User: The target is an addiction module antidote protein of the HigA family, from Alphaproteobacteria bacterium MarineAlpha3_Bin3.

Target sequence: MDIFSRDVPPTHPGVILAEALENMNLKIMPAASLLGTSRQTLHKIIRGDAPITPPMALKIGTLCGNGPNLWINMQTNHDLWHEARRMRREIEGIEKAVAAR

Starting nanobody, numbered sequentially along the chain: QVQLQESGGGLVQAGGSLRLSCTYSGQNVLILALGWFRQAPGKERETVATIASLGGRTQYADAVKGRFTISRDNAKDTVYLEMNSLKPEDTAVYYCASRSLPGDPRRFSNWGQGTQVTVSS

Folding the sequences together gives this model.
């Protein structure tokens, strides 16, 4: 998968987490309590305004039953897509320098 | 990619029962939902039943509620459709499908080849 050629951002893990909580019939407050976090932090994650960190990925993966790897991979893919676009000129400069060797 | 393979179709008399199976596989994918769909000759494909992978919520078409049951065995990577009280109008090709990542998280985009179910009078 080539993150530099993709015009649309990858799905943020918060979208998938929101769907999972709904399918489990878990409201925000009970979910935040089970995850050992605040309602505000969980809202930020769902909106894409806060990252799923490794500790949170372990908790979410345990709650959902699918382990942490999916959550971390989605977060990383999302972050790389945004950083690649922000850093395009710098990355192109490195590519040119490598090609000139 | 998710690969899906249906089995269990066949000919059955009205009032009878049949269980469809669908095995699914794939590397580095998250299956968000699995579903059974059907298409009768000359008709558009329609949703029969779906099951969410996280949380297990099921949904059914009105035409099959109370007669069909979708279920999943995660240890066997298999989704089932138990069909009871079958009617001639249930005659169709039945497809297994998944909504998964990578891909569009809102659309069923990976499909099996289908299995024929024929319900005779």
């Amino acid at each position: 998968m080539d993150i530099f050629s993709r015009d649309v951002p990858p799905t943020h893990p918060g979208v998938i987490l929101a769907e999972a909580l709904e399918n489990m019939n878990l409201k925000i407050m009970p979910a935040a309590s089970l995850l050992g976090t605040s309602r505000q932090t969980l809202h930020k994650i769902i909106r894409g305004d806060a990252p799923i960190t490794p500790p949170m990925a372990l908790k979410i993966g345990t709650l959902c039953g699918n382990g942490p790897n999916l959550w971390i991979n989605m977060q990383t893919n999302h972050d790389l897509w945004h950083e690649a676009r922000r850093m395009r000129r710098e990355i192109e400069g490195i590519e040119k320098a490598v090609a000139a060797r | 990619q998710v690969q899906l393979q249906e089995s269990g179709g066949g000919l059955v008399q009205a009032g009878g029962s049949l269980r469809l199976s669908c095995t699914y596989s794939g590397q580095n994918v998250l299956i968000l939902a699995l579903g059974w769909f059907r298409q009768a000759p000359g008709k558009e494909r329609e949703t029969v039943a779906t099951i969410a992978s996280l949380g297990g919520r099921t949904q059914y078409a009105d035409a099959v509620k109370g007669r069909f049951t979708i279920s999943r065995d995660n240890a066997k990577d298999t989704v089932y459709l138990e069909m009871n009280s079958l009617k001639p109008e249930d005659t169709a090709v039945y497809y297994c499908a998944s909504r998964s990542l990578p891909g569009d998280p809102r659309r069923f985009s990976n499909w099996g080849q289908g299995t024929q179910v024929t319900v005779s009078s």

Model: Every structure and binding effect here comes from computation rather than experiment.

User: After the swaps G55E and L101V, does the binder attach to the target better?

Model: No, it is predicted to attach less well. The binder's G55, in CDR2, only grazes the target's N23 and M24, while L101, in CDR3, rests against the target's I16 and M74. The mutant has no reliable pose. Glutamate may crowd the first site, or valine may be too short for the second, but the effects cannot be separated. The starting design remains the current lead.

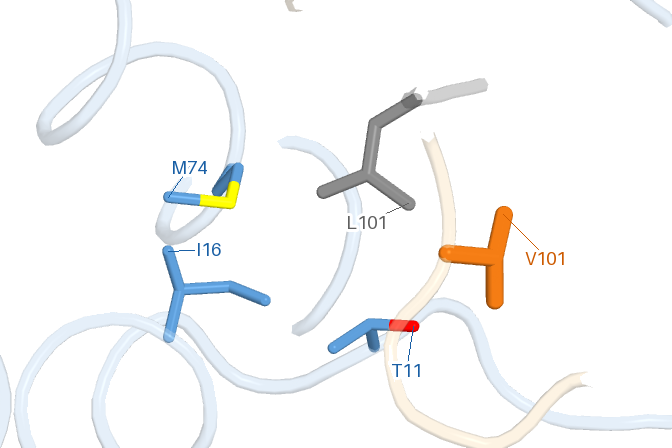
L101V near the target's T11, I16 and M74, overlaid on the earlier pose, with old side chains gray, new ones orange and target residues blue. Dashes in these pictures mark polar contacts in a single prediction; the text counts only contacts that most of the models share.

User: How does L54F look for binding?

Model: Promising: predicted binding improves. In CDR2, leucine touches the target's A20, C64, N66 and W71. Phenylalanine keeps A20, C64 and N66, and trades W71 for M24. The broad ring probably fills this largely nonpolar patch better, enough to outweigh the loss of a salt bridge between the binder's R57 and the target's E22. This mutant becomes the current lead.

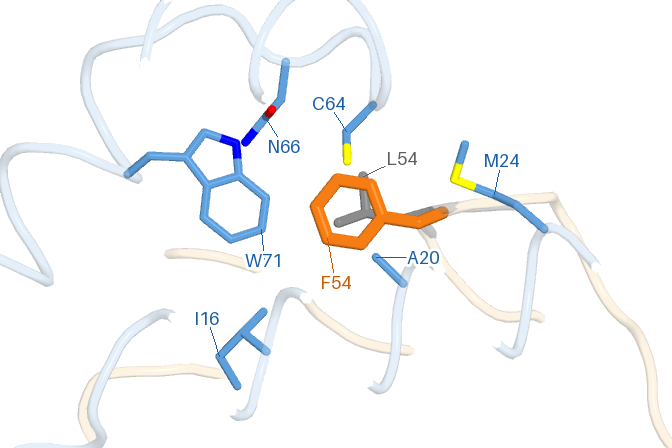
L54F among the target's I16, A20, M24, C64, N66 and W71.

User: Suppose I introduce L32F and R99S. What happens to binding?

Model: Predicted binding decreases sharply. The binder's L32, in CDR1, lies against the target's I16, and R99, in CDR3, forms a salt bridge with the target's E19. Serine cannot supply that charge, and phenylalanine may be too bulky beside I16. Either could explain why the mutant finds no convincing placement, and neither swap is kept.

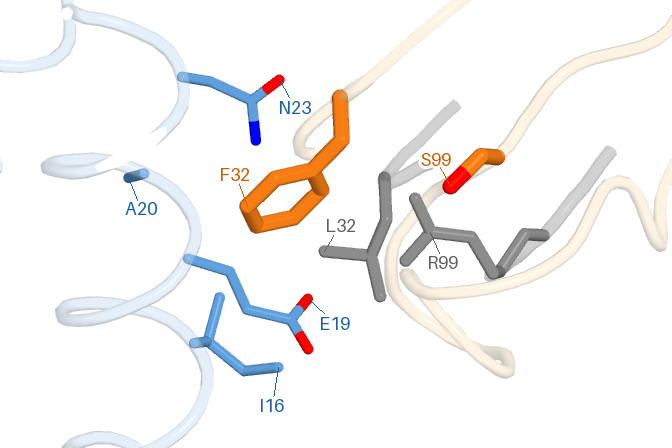
L32F and R99S with the target's I16, E19, A20 and N23.

User: Does A52T make the binder attach better?

Model: Yes, it attaches better in the prediction. Both alanine and threonine at this CDR2 position lean on the target's N23, so the contacts do not explain the gain. The somewhat larger side chain may simply fit more snugly. T52 joins F54 in the current lead.

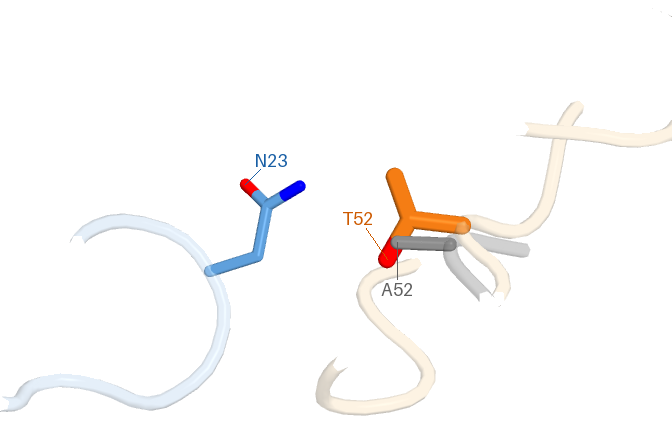
A52T beside the target's N23.

User: How does going back with F54L look?

Model: Very poor; modelled binding deteriorates greatly. Without the ring against the target's A20, M24, C64 and N66, no dependable pose emerges. Leucine does support a pose in the starting design, which has A52, so the ring seems especially important alongside T52. F54 stays.

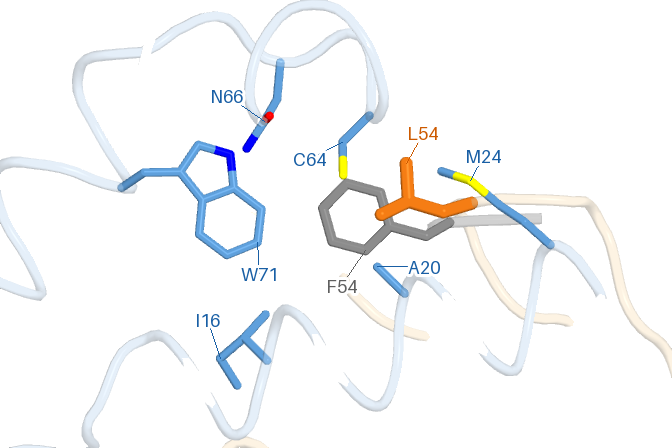
F54L with the target's I16, A20, M24, C64, N66 and W71.

User: What happens to binding if I introduce R99Y and G103A?

Model: It is expected to drop steeply. Tyrosine still reaches the target's E19, but a hydrogen bond replaces the salt bridge. Also in CDR3, G103 brushes the target's T11, whereas alanine has no lasting contact. The binder shifts, and CDR1 loses its nonpolar contacts: L30 leaves the target's L70 and M74, and L32 leaves I16. That shift plausibly accounts for the drop, though either swap could cause it. Both are discarded.

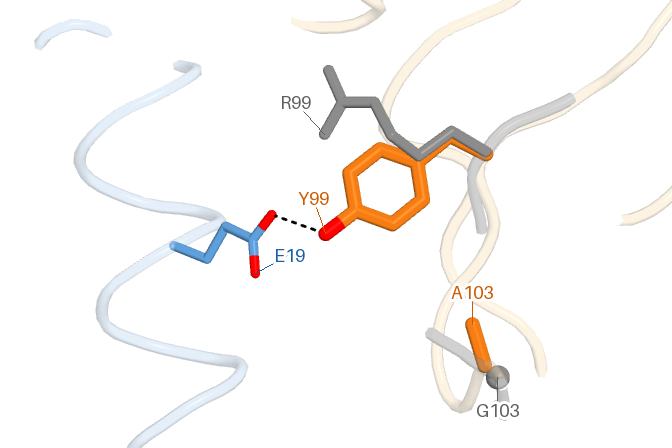
R99Y and G103A with the target's E19, the old binder overlaid on the new pose.

User: With F54Y and R99K, does the binder attach better?

Model: No, it is predicted to attach far less well, and its position becomes uncertain. Both swaps are conservative, but tyrosine adds a hydroxyl to the ring that sits against the target's A20, M24, C64 and N66. Lysine keeps the charge facing the target's E19 but lacks arginine's broad hydrogen-bonding tip. Either difference might matter, and the current lead keeps F54 and R99.

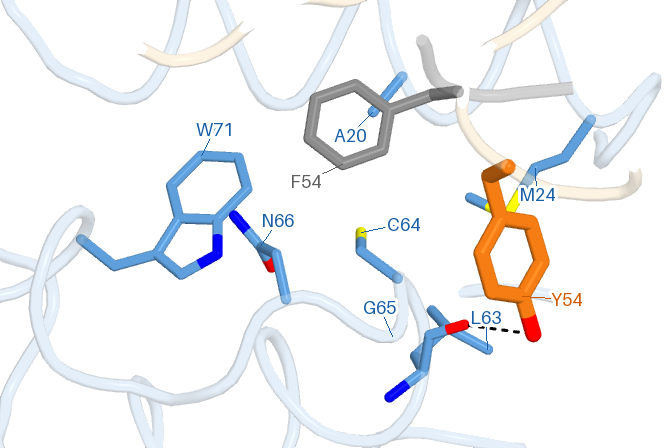
F54Y near the target's A20, M24, C64, N66 and W71.

User: How does L30I look for binding?

Model: Very poor, with a large predicted loss. Isoleucine at this CDR1 position touches the target's L70 and M74 just as leucine does, but the binder's F54 loses contact with the target's M24. Branching closer to the backbone may nudge the fit in this particular design, though the contacts say little about why the loss is so large. L30 stays.

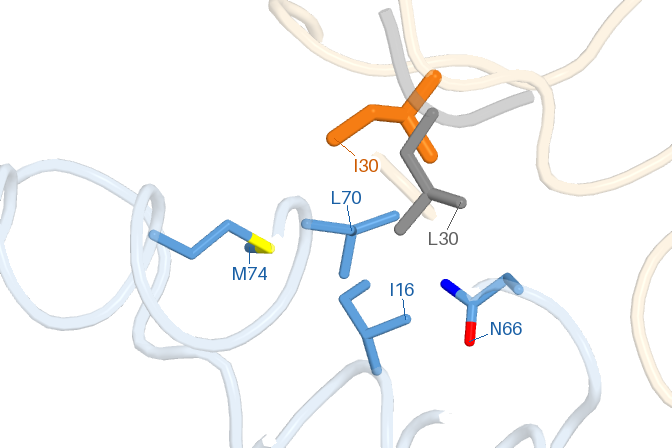
L30I with the target's I16, N66, L70 and M74.

User: Suppose I introduce G55T alone. What happens?

Model: Computed binding falls a long way. Glycine makes only glancing contact with the target's N23 and M24, yet with threonine the binder has no trustworthy pose. There may be no room for a side chain, or CDR2 may need a backbone shape that glycine adopts most easily. The current lead is unchanged.

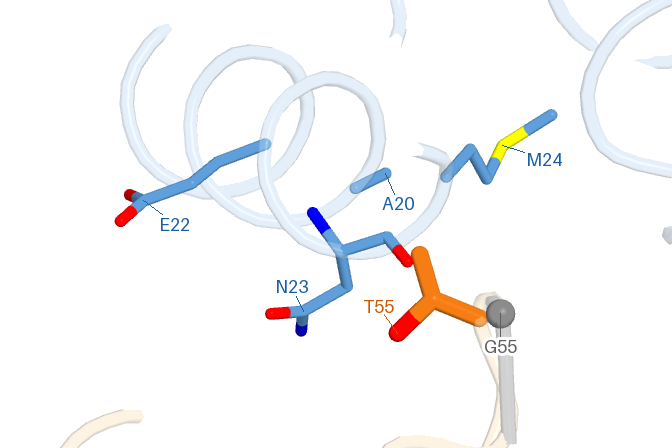
G55T overlaid on the earlier pose, near the target's A20, E22, N23 and M24.

User: After L30M and L101R, does the binder attach better?

Model: Yes, it is predicted to attach better. Flexible methionine keeps leucine's contacts with the target's L70 and M74 and also reaches I16 and W71. In the current lead, L101 touches the target's T11 and I16. Arginine gives those up and sits near the target's R6, a pairing of like charges that would normally be unfavorable.

Meanwhile, the binder's P102 settles against the target's T11 and V15, and the binder's R57 gains a hydrogen bond to the backbone of N23. This wider fit may outweigh the repulsion, although the mutant does not show which swap is responsible. Both enter the current lead.

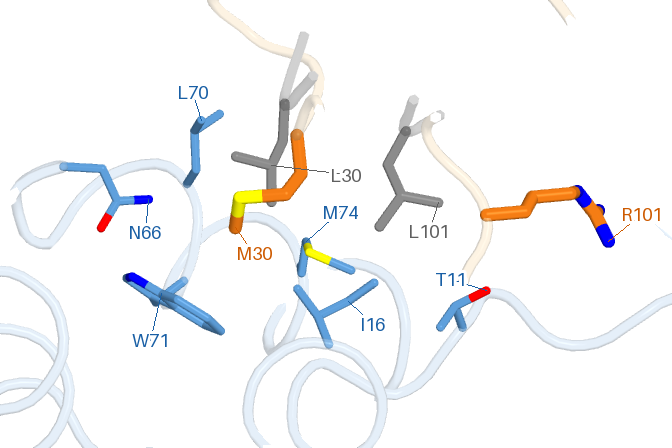
L30M and L101R with the target's T11, I16, N66, L70, W71 and M74.

User: How does M30I look for binding?

Model: Unremarkable, with predicted binding about unchanged. Isoleucine matches methionine's contacts with the target's I16, L70, W71 and M74, and the binder's L32 picks up a contact with the target's E19. This mutant differs from the earlier L30I mutant only in having R101 instead of L101. That suggests R101 helps in this setting, and that the wider reach of position 30 does not require methionine. The current lead keeps M30.

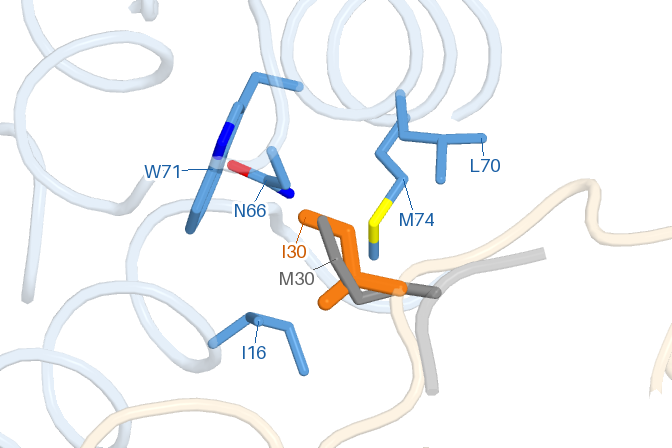
M30I among the target's I16, N66, L70, W71 and M74.

User: What happens to binding if I introduce P102V?

Model: It decreases heavily in the model, which no longer places the binder with confidence. Proline in CDR3 nestles against the target's T11, V15 and I16. Valine is also nonpolar and similar in size, so the likely loss is proline's ring shape or the way it stiffens the loop. P102 stays.

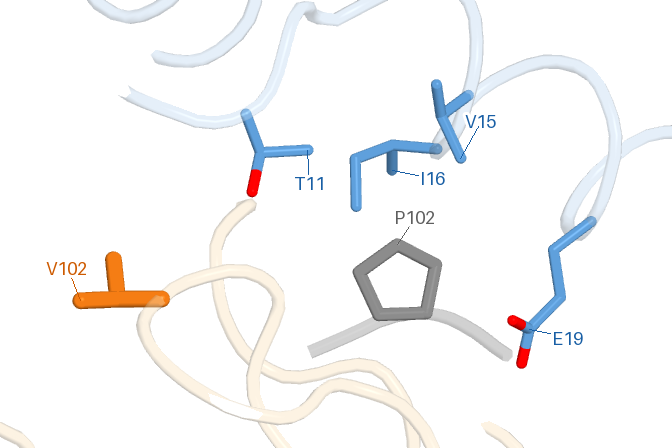
P102V overlaid on the earlier pose, with the target's T11, V15, I16 and E19.

User: Does the binder attach better with S53V?

Model: No, it is expected to attach about as before. Although this CDR2 position lies between T52 and F54, neither serine nor valine makes persistent contact with the target, which probably explains the tolerance. The swap is not carried forward.

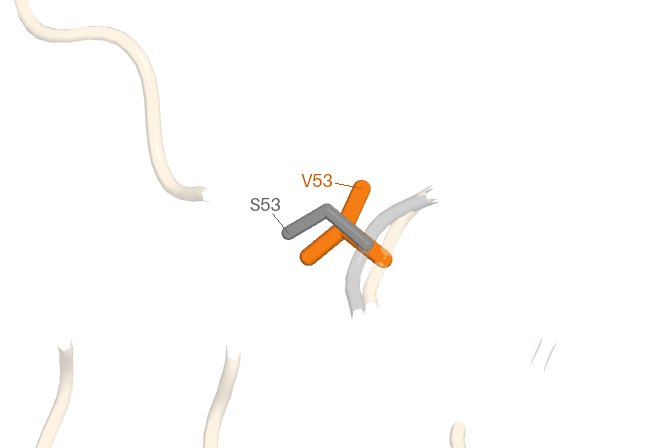
S53V, with no target residue close enough to be drawn.

User: How do M30L and T52A look together?

Model: Very poor; predicted binding deteriorates badly. Leucine holds on to the target's I16 and L70 but misses W71 and M74. Alanine still touches the target's N23, yet the binder's R57 loses its hydrogen bond to that residue's backbone. The fit seems to loosen in both CDR1 and CDR2, and neither reversal can be blamed alone. R101 is still present, so it does not sustain the gain by itself. The current lead stands.

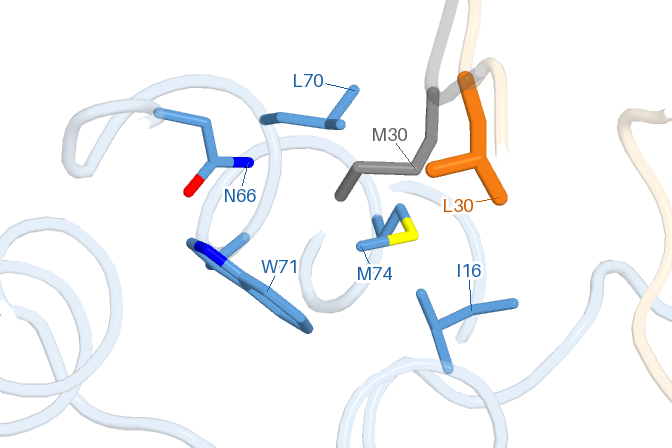
M30L with the target's I16, N66, L70, W71 and M74.

User: Suppose I introduce L32E and R57Y. What happens to binding?

Model: Modelled binding decreases drastically, leaving no credible pose. Glutamate replaces the binder's nonpolar contact with the target's I16 with a charge. In CDR2, R57 lies along the target's N23 and hydrogen-bonds to the backbone of E22 and N23, an arrangement tyrosine is unlikely to reproduce. Either swap could be responsible, and both are dropped.

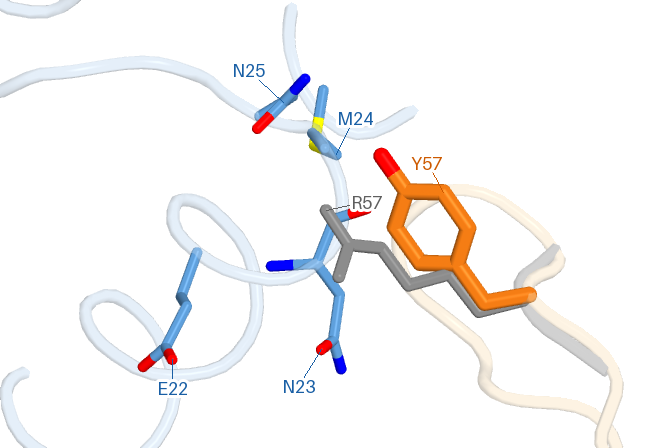
R57Y overlaid on the earlier pose, near the target's E22, N23, M24 and N25.

User: After G55P, does the binder attach better?

Model: No, the prediction is far weaker attachment, without a settled pose. Proline adds bulk where glycine skims the target's N23 and M24, and it tightly restricts the backbone. As with threonine, crowding or a distorted loop is a reasonable guess. G55 stays.

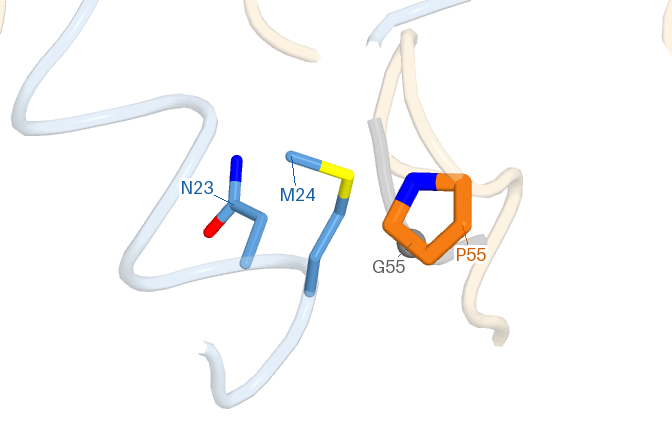
G55P beside the target's N23 and M24.

User: How do G55I and R99K look for binding?

Model: Very poor; computed binding deteriorates sharply, and the pose is unreliable. Isoleucine brings a branched side chain next to the target's N23 and M24, while lysine replaces the arginine paired with the target's E19. Given the other swaps at position 55, isoleucine could be enough to explain this, so it says little about lysine. Neither is kept.

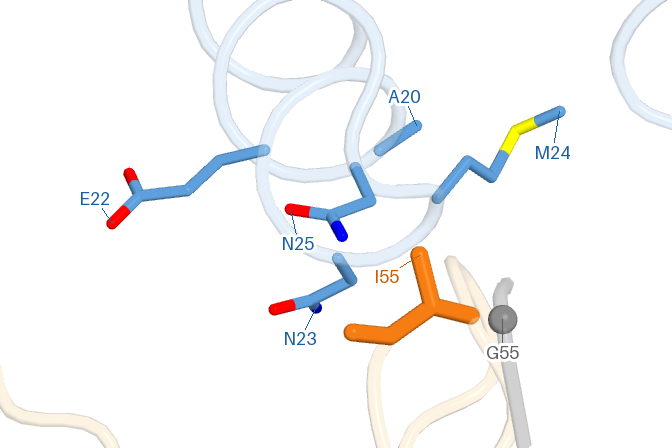
G55I overlaid on the earlier pose, near the target's A20, E22, N23, M24 and N25.

User: Which design is best overall?

Model: The current lead, carrying L30M, A52T, L54F and L101R. It is predicted to bind far better than the starting design, with moderate confidence in the modelled interface.

Final sequence: QVQLQESGGGLVQAGGSLRLSCTYSGQNVMILALGWFRQAPGKERETVATITSFGGRTQYADAVKGRFTISRDNAKDTVYLEMNSLKPEDTAVYYCASRSRPGDPRRFSNWGQGTQVTVSS

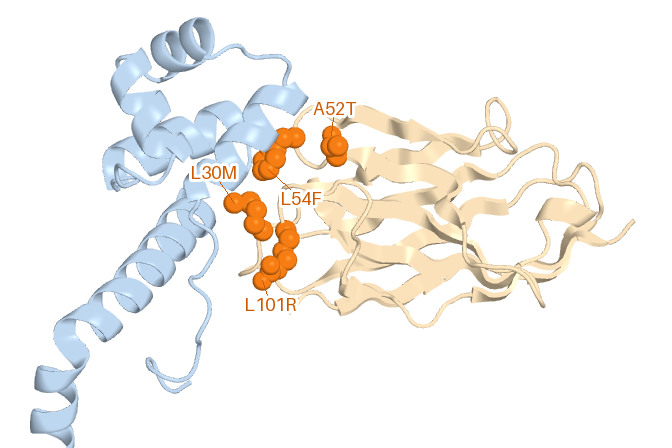
The whole final complex, with the target pale blue, the binder pale orange and side chains that differ from the start as orange spheres.

User: So what does this target want from a binder?

Model: The predictions favor nonpolar side chains against its helices. They prefer phenylalanine at binder position 54, against the target's A20, M24, C64 and N66, and proline at 102, against T11, V15 and I16. With R101 present, methionine or isoleucine at 30 covers the target's I16, L70, W71 and M74, while the binder's L32 also rests on I16.

On the polar side, they favor the binder's T52 against the target's N23, R57 bonding to the backbone of E22 and N23, and R99 paired with E19. The case for L32, R57 and R99 is less direct, because each is only swapped alongside another residue. R101 appears useful despite the target's nearby R6, and position 53 accepts serine or valine.

The predictions argue against replacing the binder's G55, trading F54 for leucine or giving up P102. Even a residue that hardly touches the target, or a swap between similar side chains, can decide whether the modelled pose holds.